# Editing an antibody Fv against a Spiroplasma DUF4258 protein

The target is a DUF4258 domain-containing protein from Spiroplasma: MSFYYKHKYGFSTHAIHRIKQRLNLKEEDEFKLKDIIIDMIDNSSYSFQTSKTIYIKSRKNDIYFVVDIITNTIITATKISPHKQLELLEKDV

The starting Fv, with heavy (HC) and light (LC) chains each numbered sequentially: VH: EVQLQQSGAELVKPGASVKLSCTASGFTSILGVFHWVKQRPEQGLEWIGRINTMRGSIKYDPKFQGKATITADTSSNTAYLQLSSLTSEDTAVYYCARDNGMQYWGQGTTLTVSS VL: DIVLTQSQKFMSTSVGDRVSVTCKASQNVGNELAWYQQKPGQSPKALIYSASNRYSGVPDRFTGSGSGTDFTLTISNVQSEDLAEYFCQQLYSFPYTFGGGTKLEIK

The two are predicted to dock like this:
Amino acid sequence: MSFYYKHKYGFSTHAIHRIKQRLNLKEEDEFKLKDIIIDMIDNSSYSFQTSKTIYIKSRKNDIYFVVDIITNTIITATKISPHKQLELLEKDV
Amino acid sequence: EVQLQQSGAELVKPGASVKLSCTASGFTSILGVFHWVKQRPEQGLEWIGRINTMRGSIKYDPKFQGKATITADTSSNTAYLQLSSLTSEDTAVYYCARDNGMQYWGQGTTLTVSS
Amino acid sequence: DIVLTQSQKFMSTSVGDRVSVTCKASQNVGNELAWYQQKPGQSPKALIYSASNRYSGVPDRFTGSGSGTDFTLTISNVQSEDLAEYFCQQLYSFPYTFGGGTKLEIK
């Protein structure tokens, strides 16, 4: 891994469990699971953002990682259809 | 308005180095994935690499290892592409693009390597 | 490296026609494929992400389809402003390679 000062992602309460469940991840070790999730985020092919949240595409259907931009906190992974994406962007002030 | 503004055209001699820049403005987030792409008229588009400024991670196409160095300055929202030991094969237009996907593109910087 | 093959380098069509640009990957890339349009003298413009989703502002006459190894960009009701070169790109694994391009000419 190349080095600059690394900006760390945090995980909100229960985020790892929710992501594991929704992405059907088989890893049981919490530290390895965090690394898997962060690697998916780093290698994602698409994201979109509102003023407060960045949505980072997973490779499972329309499931996106939901990340608080200010704190870099991974909150959950949830389904966001292309239609829902437009709604989120339109309502962002 | 989202904008990626690239530095101006460069005319350089073989063997020299050059550092190209790409400054982002109008983005409403701190997500800072910058990609660099090379285009020669007959060769199409070649992905050089990317820097994720949020994580400090850098990935290169192995073909550009040793030729290209990607850096960034997060305080100025600027990414850089340094090309070393220039040859005529480095004559190209260089684009930057953002974000995890490559949805926003700069205007391109023409680099000419000529003796 | 994953090789993307756009088998037709040049295509010629007329306004109002329907044209399809193909892209074949050397290995399965799921839906991690993007399409770009580059008009003469301009930088590339993103059209399609995730094989079939249009970016905001892209006309609905541009349709992406396919998954795995075989992908298609279809332009229905071709317009004169669609004169461009079209590239596919895989974002499945580094390096994020591009197809060789397909130049669309309008008669």

All structures and binding outcomes here are computed predictions, untested by experiment.

## Round 1

With tyrosine in place of LC Asn31, the modelled interface deteriorates relative to the starting design. This CDR-L1 asparagine only grazes target Lys57, and tyrosine finds no stable partner. The cost may be indirect: LC Glu32 loses its salt bridge to target Arg59, and HC Asn100 its hydrogen bond to the backbone of target Ile41.

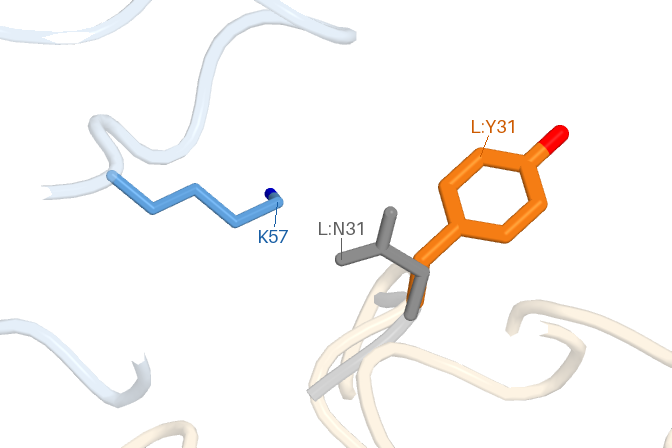
Tyrosine (orange) in place of LC Asn31 (gray), with target Lys57 in blue. Here and below, any dashes link polar atoms that lie close in one sampled model; the description keeps to bonds found in a majority of the models.

## Round 2

Asparagine in place of HC Gln103 makes the modelled interaction stronger, and this design becomes the current lead. The CDR-H3 glutamine brushes target Tyr46, while the shorter asparagine makes no lasting contact.

Elsewhere, HC Arg55 gains a salt bridge to target Asp39, and HC Thr28 settles against target Ser51 and Ile69. In exchange, HC Ile30 and Leu31 stop packing against target Ile69 and Ile54, respectively, and HC Asn100 loses its hydrogen bond to target Ile41. The benefit may come from a shift in how the heavy chain sits.

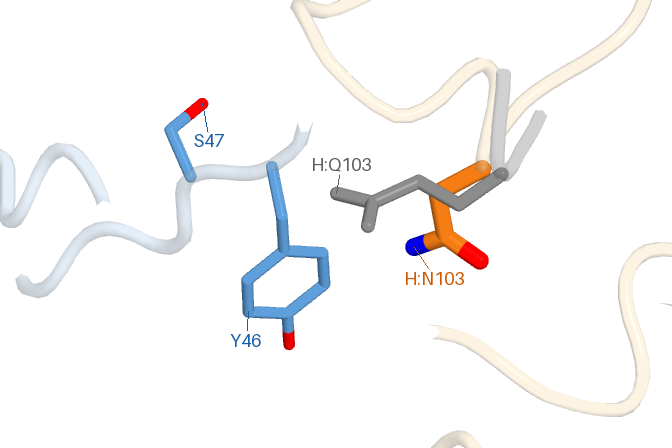
Asparagine in place of HC Gln103, with target Tyr46 and Ser47.

## Round 3

Histidine in place of LC Asn31 leaves computed binding about level with the current lead and is not kept. The faint contact with target Lys57 disappears, as does HC Thr28's packing against target Ile69. The bridge from LC Glu32 to target Arg59 also breaks, so that loss alone cannot explain why tyrosine fares worse here.

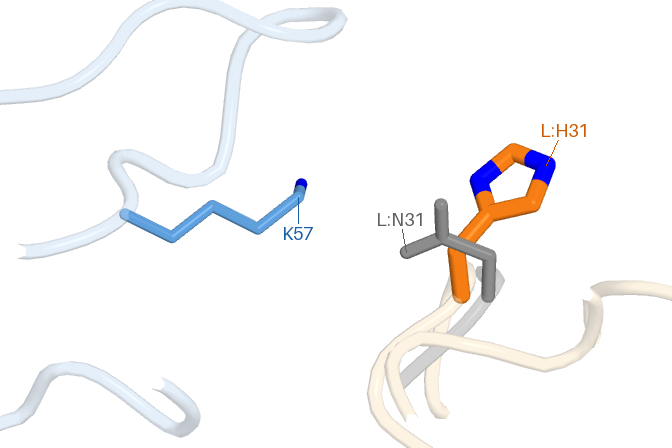
Histidine in place of LC Asn31, with target Lys57.

## Round 4

Predicted affinity holds steady with asparagine in place of HC Asp99, so the current lead stays. Either CDR-H3 residue lightly touches target Ser47 and Gln49, suggesting that the charge matters little. New packing between HC Asn100 and target Ser45 brings no evident benefit.

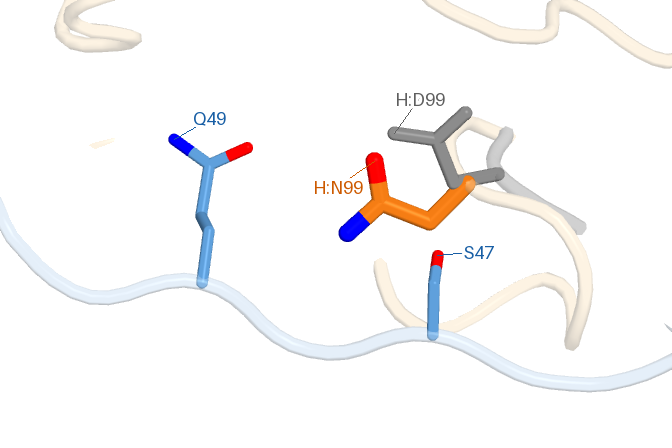
Asparagine in place of HC Asp99, near target Ser47 and Gln49.

## Round 5

Phenylalanine in place of HC Leu31 is expected to leave affinity much the same and is set aside. In CDR-H1, leucine skims target Lys8 and Asn72, while the larger ring rests against both. Fuller contact with these loop residues apparently adds little.

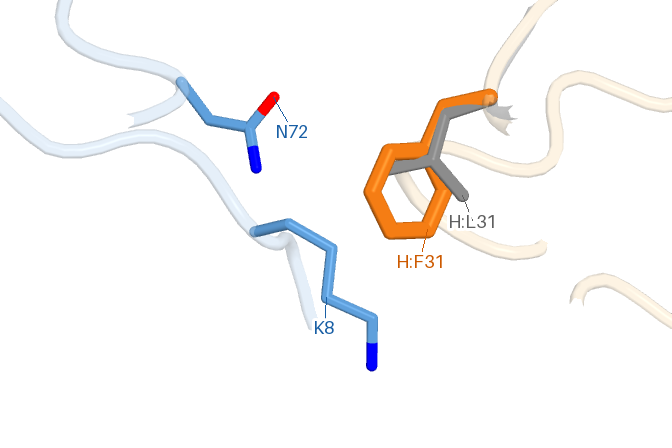
Phenylalanine in place of HC Leu31, beside target Lys8 and Asn72.

## Round 6

Glutamate in place of HC Thr53 lowers predicted affinity and is dropped. The CDR-H2 threonine just reaches target Lys8, whereas glutamate holds no contact. The likelier cause lies next door, where HC Met54 comes away from target Asn72 and HC Arg55 loses its bridge to target Asp39. HC Thr28 also leaves target Ile69.

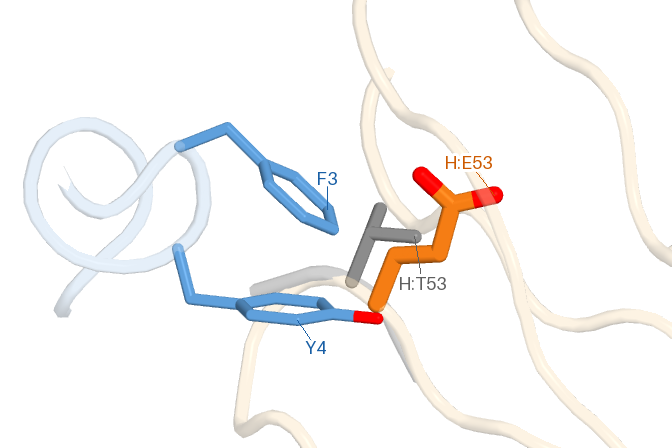
Glutamate in place of HC Thr53, with target Phe3 and Tyr4.

## Round 7

With isoleucine in place of HC Leu31, computed binding hardly moves, and leucine stays. Glancing contacts with target Lys8 and Asn72 become packing against Lys8 alone. The position seems indifferent among the hydrophobic shapes tried.

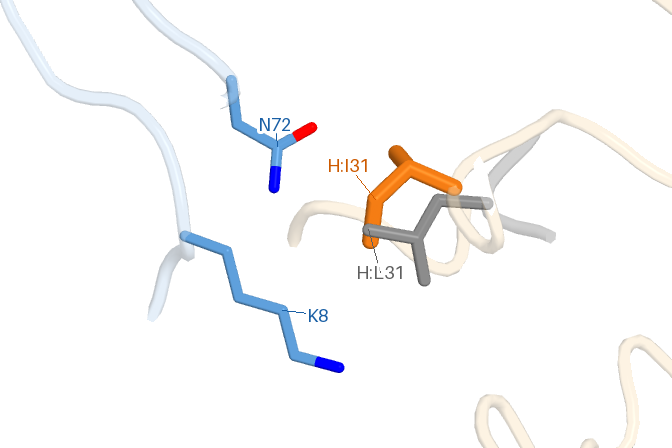
Isoleucine in place of HC Leu31, beside target Lys8 and Asn72.

## Round 8

Asparagine in place of LC Glu32 makes the modelled interaction weaker, so the current lead keeps glutamate. This CDR-L1 carboxylate hydrogen-bonds to target Ser45 and forms salt bridges with Lys57 and Arg59. Asparagine still bonds to Ser45 and packs against it, but a neutral amide cannot replace the charge pairing, which probably explains much of the decline. The backbone hydrogen bond between HC Gly101 and target Ser45 goes too.

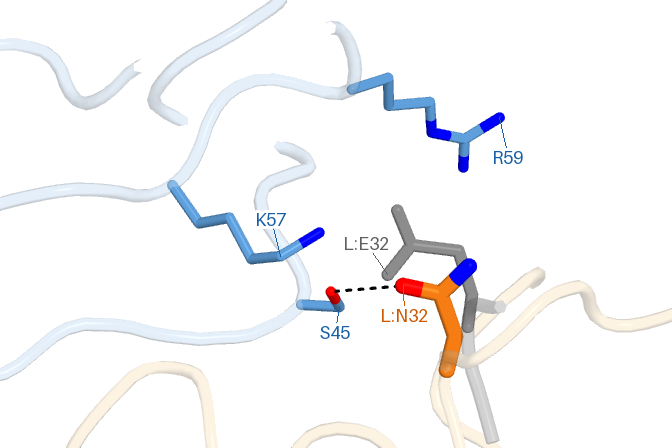
Asparagine in place of LC Glu32, with target Ser45, Lys57 and Arg59.

## Round 9

With glutamate in place of LC Ser50, computed binding goes down, and the edit is discarded. The CDR-L2 serine scarcely meets target Lys57, while glutamate lies against it and forms a salt bridge. However, the new carboxylate also approaches target Asp62, and HC Gly101 loses its backbone bond to target Ser45. Repulsion and that lost bond plausibly outweigh the bridge.

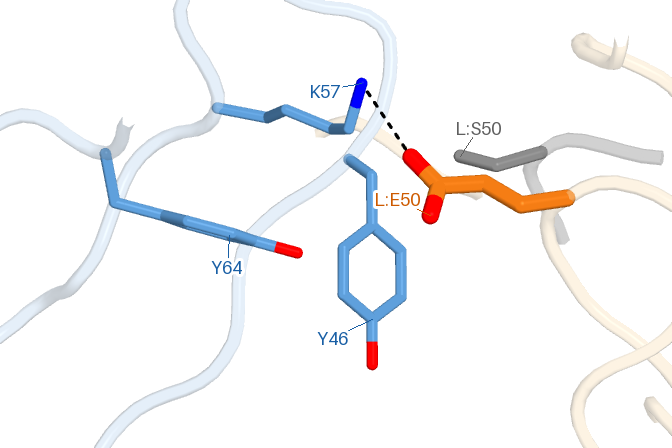
Glutamate in place of LC Ser50, with target Tyr46, Lys57 and Tyr64.

## Round 10

Lysine in place of HC Gly101 is expected to reduce affinity sharply and is rejected. Glycine lets the CDR-H3 backbone hydrogen-bond to the backbone of target Ser45. The lysine variant cannot be placed reliably on the target, so its contacts are unknown. Such a close approach may leave no room for a long side chain, or may need a backbone shape that favors glycine.

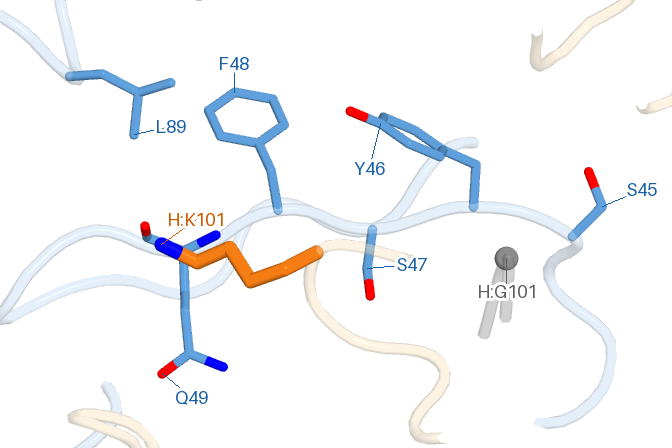
Lysine in place of HC Gly101, overlaid on the current lead's pose, with target Ser45 through Gln49 and Leu89.

## Round 11

Phenylalanine in place of LC Tyr55 makes no real difference to predicted affinity, and tyrosine remains. Both CDR-L2 rings sit against target Tyr46, so the hydroxyl looks dispensable.

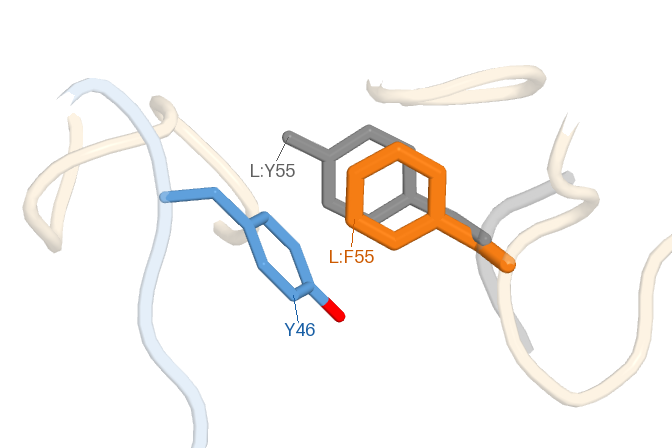
Phenylalanine in place of LC Tyr55, beside target Tyr46.

## Round 12

With glycine in place of HC Thr28, the modelled interaction is about as strong, and the current lead stands. This CDR-H1 position trades packing against target Ser51 and Ile69 for a backbone hydrogen bond to target Gln49. HC Phe27 also meets that glutamine, and HC Met54 moves from target Asn72 to Ile54. The gains and losses seem to cancel.

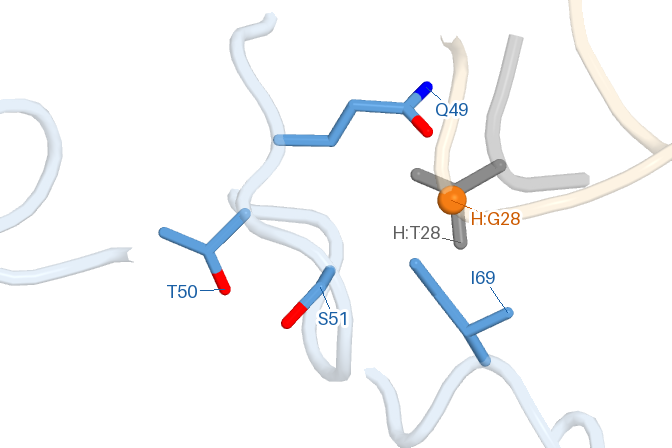
Glycine in place of HC Thr28, with target Gln49, Thr50, Ser51 and Ile69.

## Round 13

Valine in place of LC Tyr96 leaves computed binding essentially unchanged and is not adopted. The CDR-L3 tyrosine hydrogen-bonds to the backbone of target Asn43, while valine has no persistent contact. New packing may compensate: LC Phe94 against target Asn43, LC Glu32 against target Ser45, and HC Met54 against target Ile54 instead of Asn72. HC Thr28 meanwhile loses target Ile69.

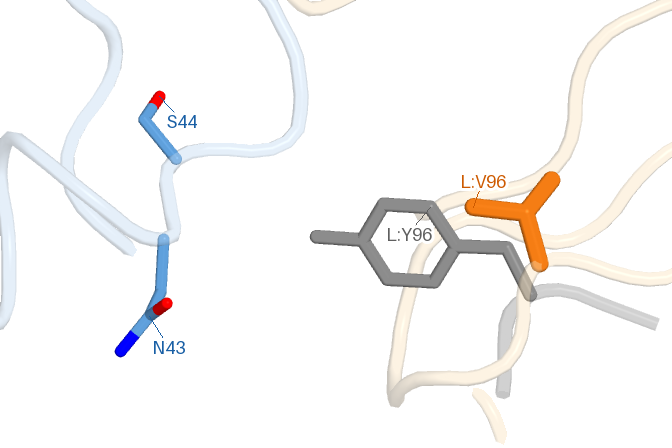
Valine in place of LC Tyr96, with target Asn43 and Ser44.

## Round 14

Predicted affinity is similar with serine in place of LC Asn53, so asparagine stays. Both small polar residues rest against target Pro82 from CDR-L2, a contact that apparently needs no amide.

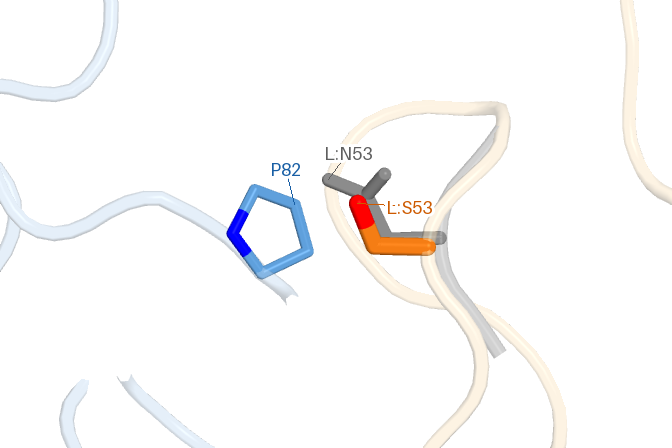
Serine in place of LC Asn53, beside target Pro82.

## Round 15

With aspartate in place of HC Ser29, the modelled interface deteriorates, and serine is retained. The CDR-H1 serine packs against target Ile69, while aspartate only brushes it and target Gln49. HC Thr28 also loses Ile69, though other rounds tolerate that. A carboxylate prefers to stay hydrated and probably suits this hydrophobic neighbor poorly.

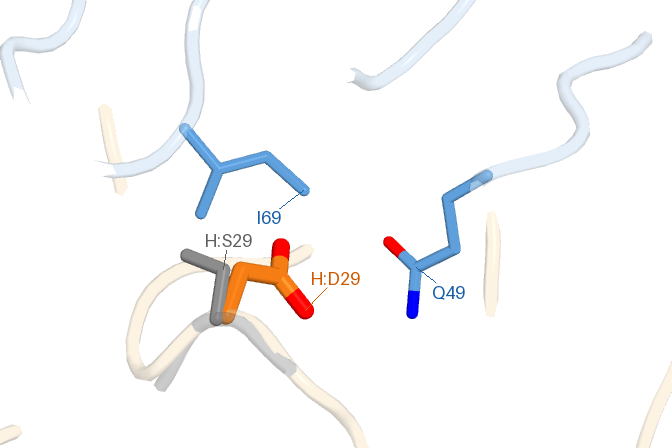
Aspartate in place of HC Ser29, with target Gln49 and Ile69.

## Round 16

Threonine in place of LC Ser93 has no clear effect on computed binding and is left out. Either CDR-L3 residue makes only marginal contact with target Arg59, so the added methyl group seems to have nothing to engage.

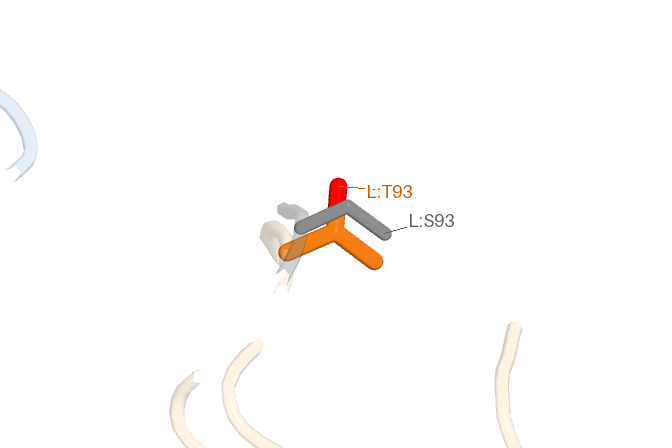
Threonine in place of LC Ser93, with no target residue near enough to draw.

## Round 17

With phenylalanine in place of HC Asn100, the modelled interface improves, and the edit joins HC Asn103 in the current lead. The CDR-H3 asparagine packs against target Ser44, Tyr46 and Ser47, hydrogen-bonding to Ser47 and the Ser44 backbone. Phenylalanine gives up those bonds but keeps the packing and extends it to target Ile41, Asp42 and Ile56.

Burying a ring against the isoleucines and tyrosine probably more than repays the lost polar bonds. Elsewhere, LC Tyr96 gains a hydrogen bond to target Arg59, and LC Leu91 stops packing against target Ser45.

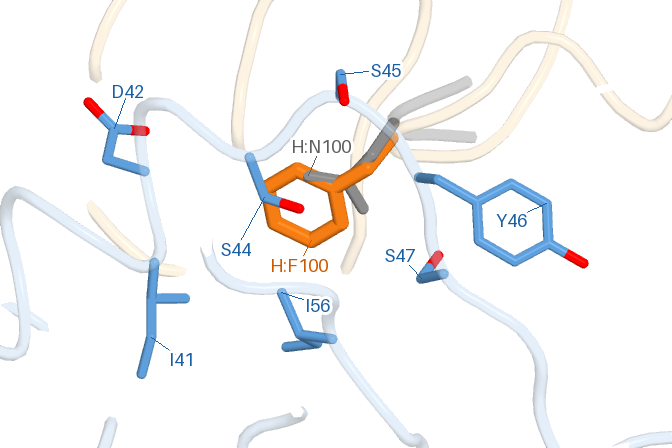
Phenylalanine in place of HC Asn100, with target Ile41, Asp42, Ser44 through Ser47 and Ile56.

## Round 18

Tryptophan in place of HC Asn52 is expected to leave affinity about where it is and is not carried forward. This CDR-H2 position swaps a hydrogen bond to target Asp42 for packing against target Ile38, Ile41 and Asp42. HC Gly26 adds a backbone hydrogen bond to target Gln49, and HC Ile30 reaches target His7 and Asn72. The extra contact may merely offset the lost bond to a charged group.

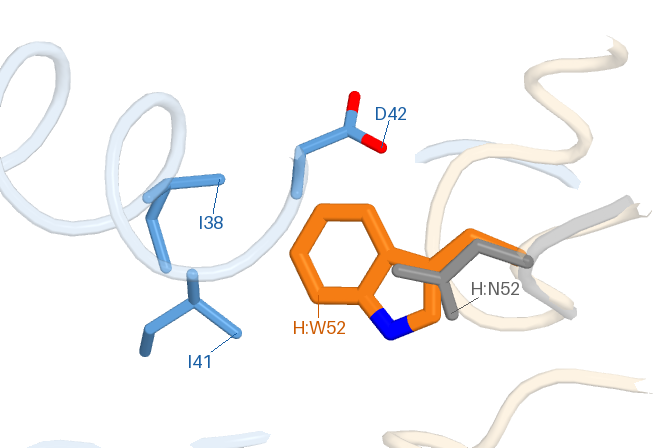
Tryptophan in place of HC Asn52, with target Ile38, Ile41 and Asp42.

## What this target wants from a binder

The best design carries asparagine in place of HC Gln103 and phenylalanine in place of HC Asn100. Its interface is confidently modelled, and its predicted affinity is far higher than the starting design's.

Its sequence is: VH: EVQLQQSGAELVKPGASVKLSCTASGFTSILGVFHWVKQRPEQGLEWIGRINTMRGSIKYDPKFQGKATITADTSSNTAYLQLSSLTSEDTAVYYCARDFGMNYWGQGTTLTVSS VL: DIVLTQSQKFMSTSVGDRVSVTCKASQNVGNELAWYQQKPGQSPKALIYSASNRYSGVPDRFTGSGSGTDFTLTISNVQSEDLAEYFCQQLYSFPYTFGGGTKLEIK

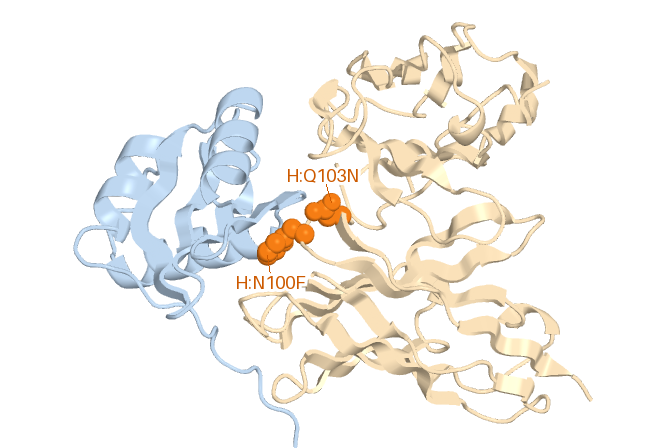
The final complex, with the target pale blue, the binder pale orange and the side chains that differ from the start as orange spheres.

The predictions favor a CDR-H3 fitted closely to the target stretch from Ile41 to Ser47. That means phenylalanine at HC 100 for hydrophobic packing, glycine at HC 101 for the backbone bond to target Ser45, and asparagine at HC 103, whose benefit appears indirect.

Around that center, they favor complementary charge, with LC Glu32 facing target Arg59. HC Arg50 and Arg55 pair with target Asp42, the latter also with Asp39, and LC Tyr49 and Tyr55 lie against target Tyr46. Of these arginines and tyrosines, only LC Tyr55 is tested directly, and phenylalanine serves about as well.

The predictions disfavor lysine at HC 101 above all, along with a neutral amide at LC 32, tyrosine at LC 31, and new acidic residues at HC 29, HC 53 or LC 50. Extra bulk at HC 31 or HC 52 adds contact without raising computed binding. Of the sites given a new aromatic ring, only HC 100, facing target Ile41, Tyr46 and Ile56, is predicted to benefit.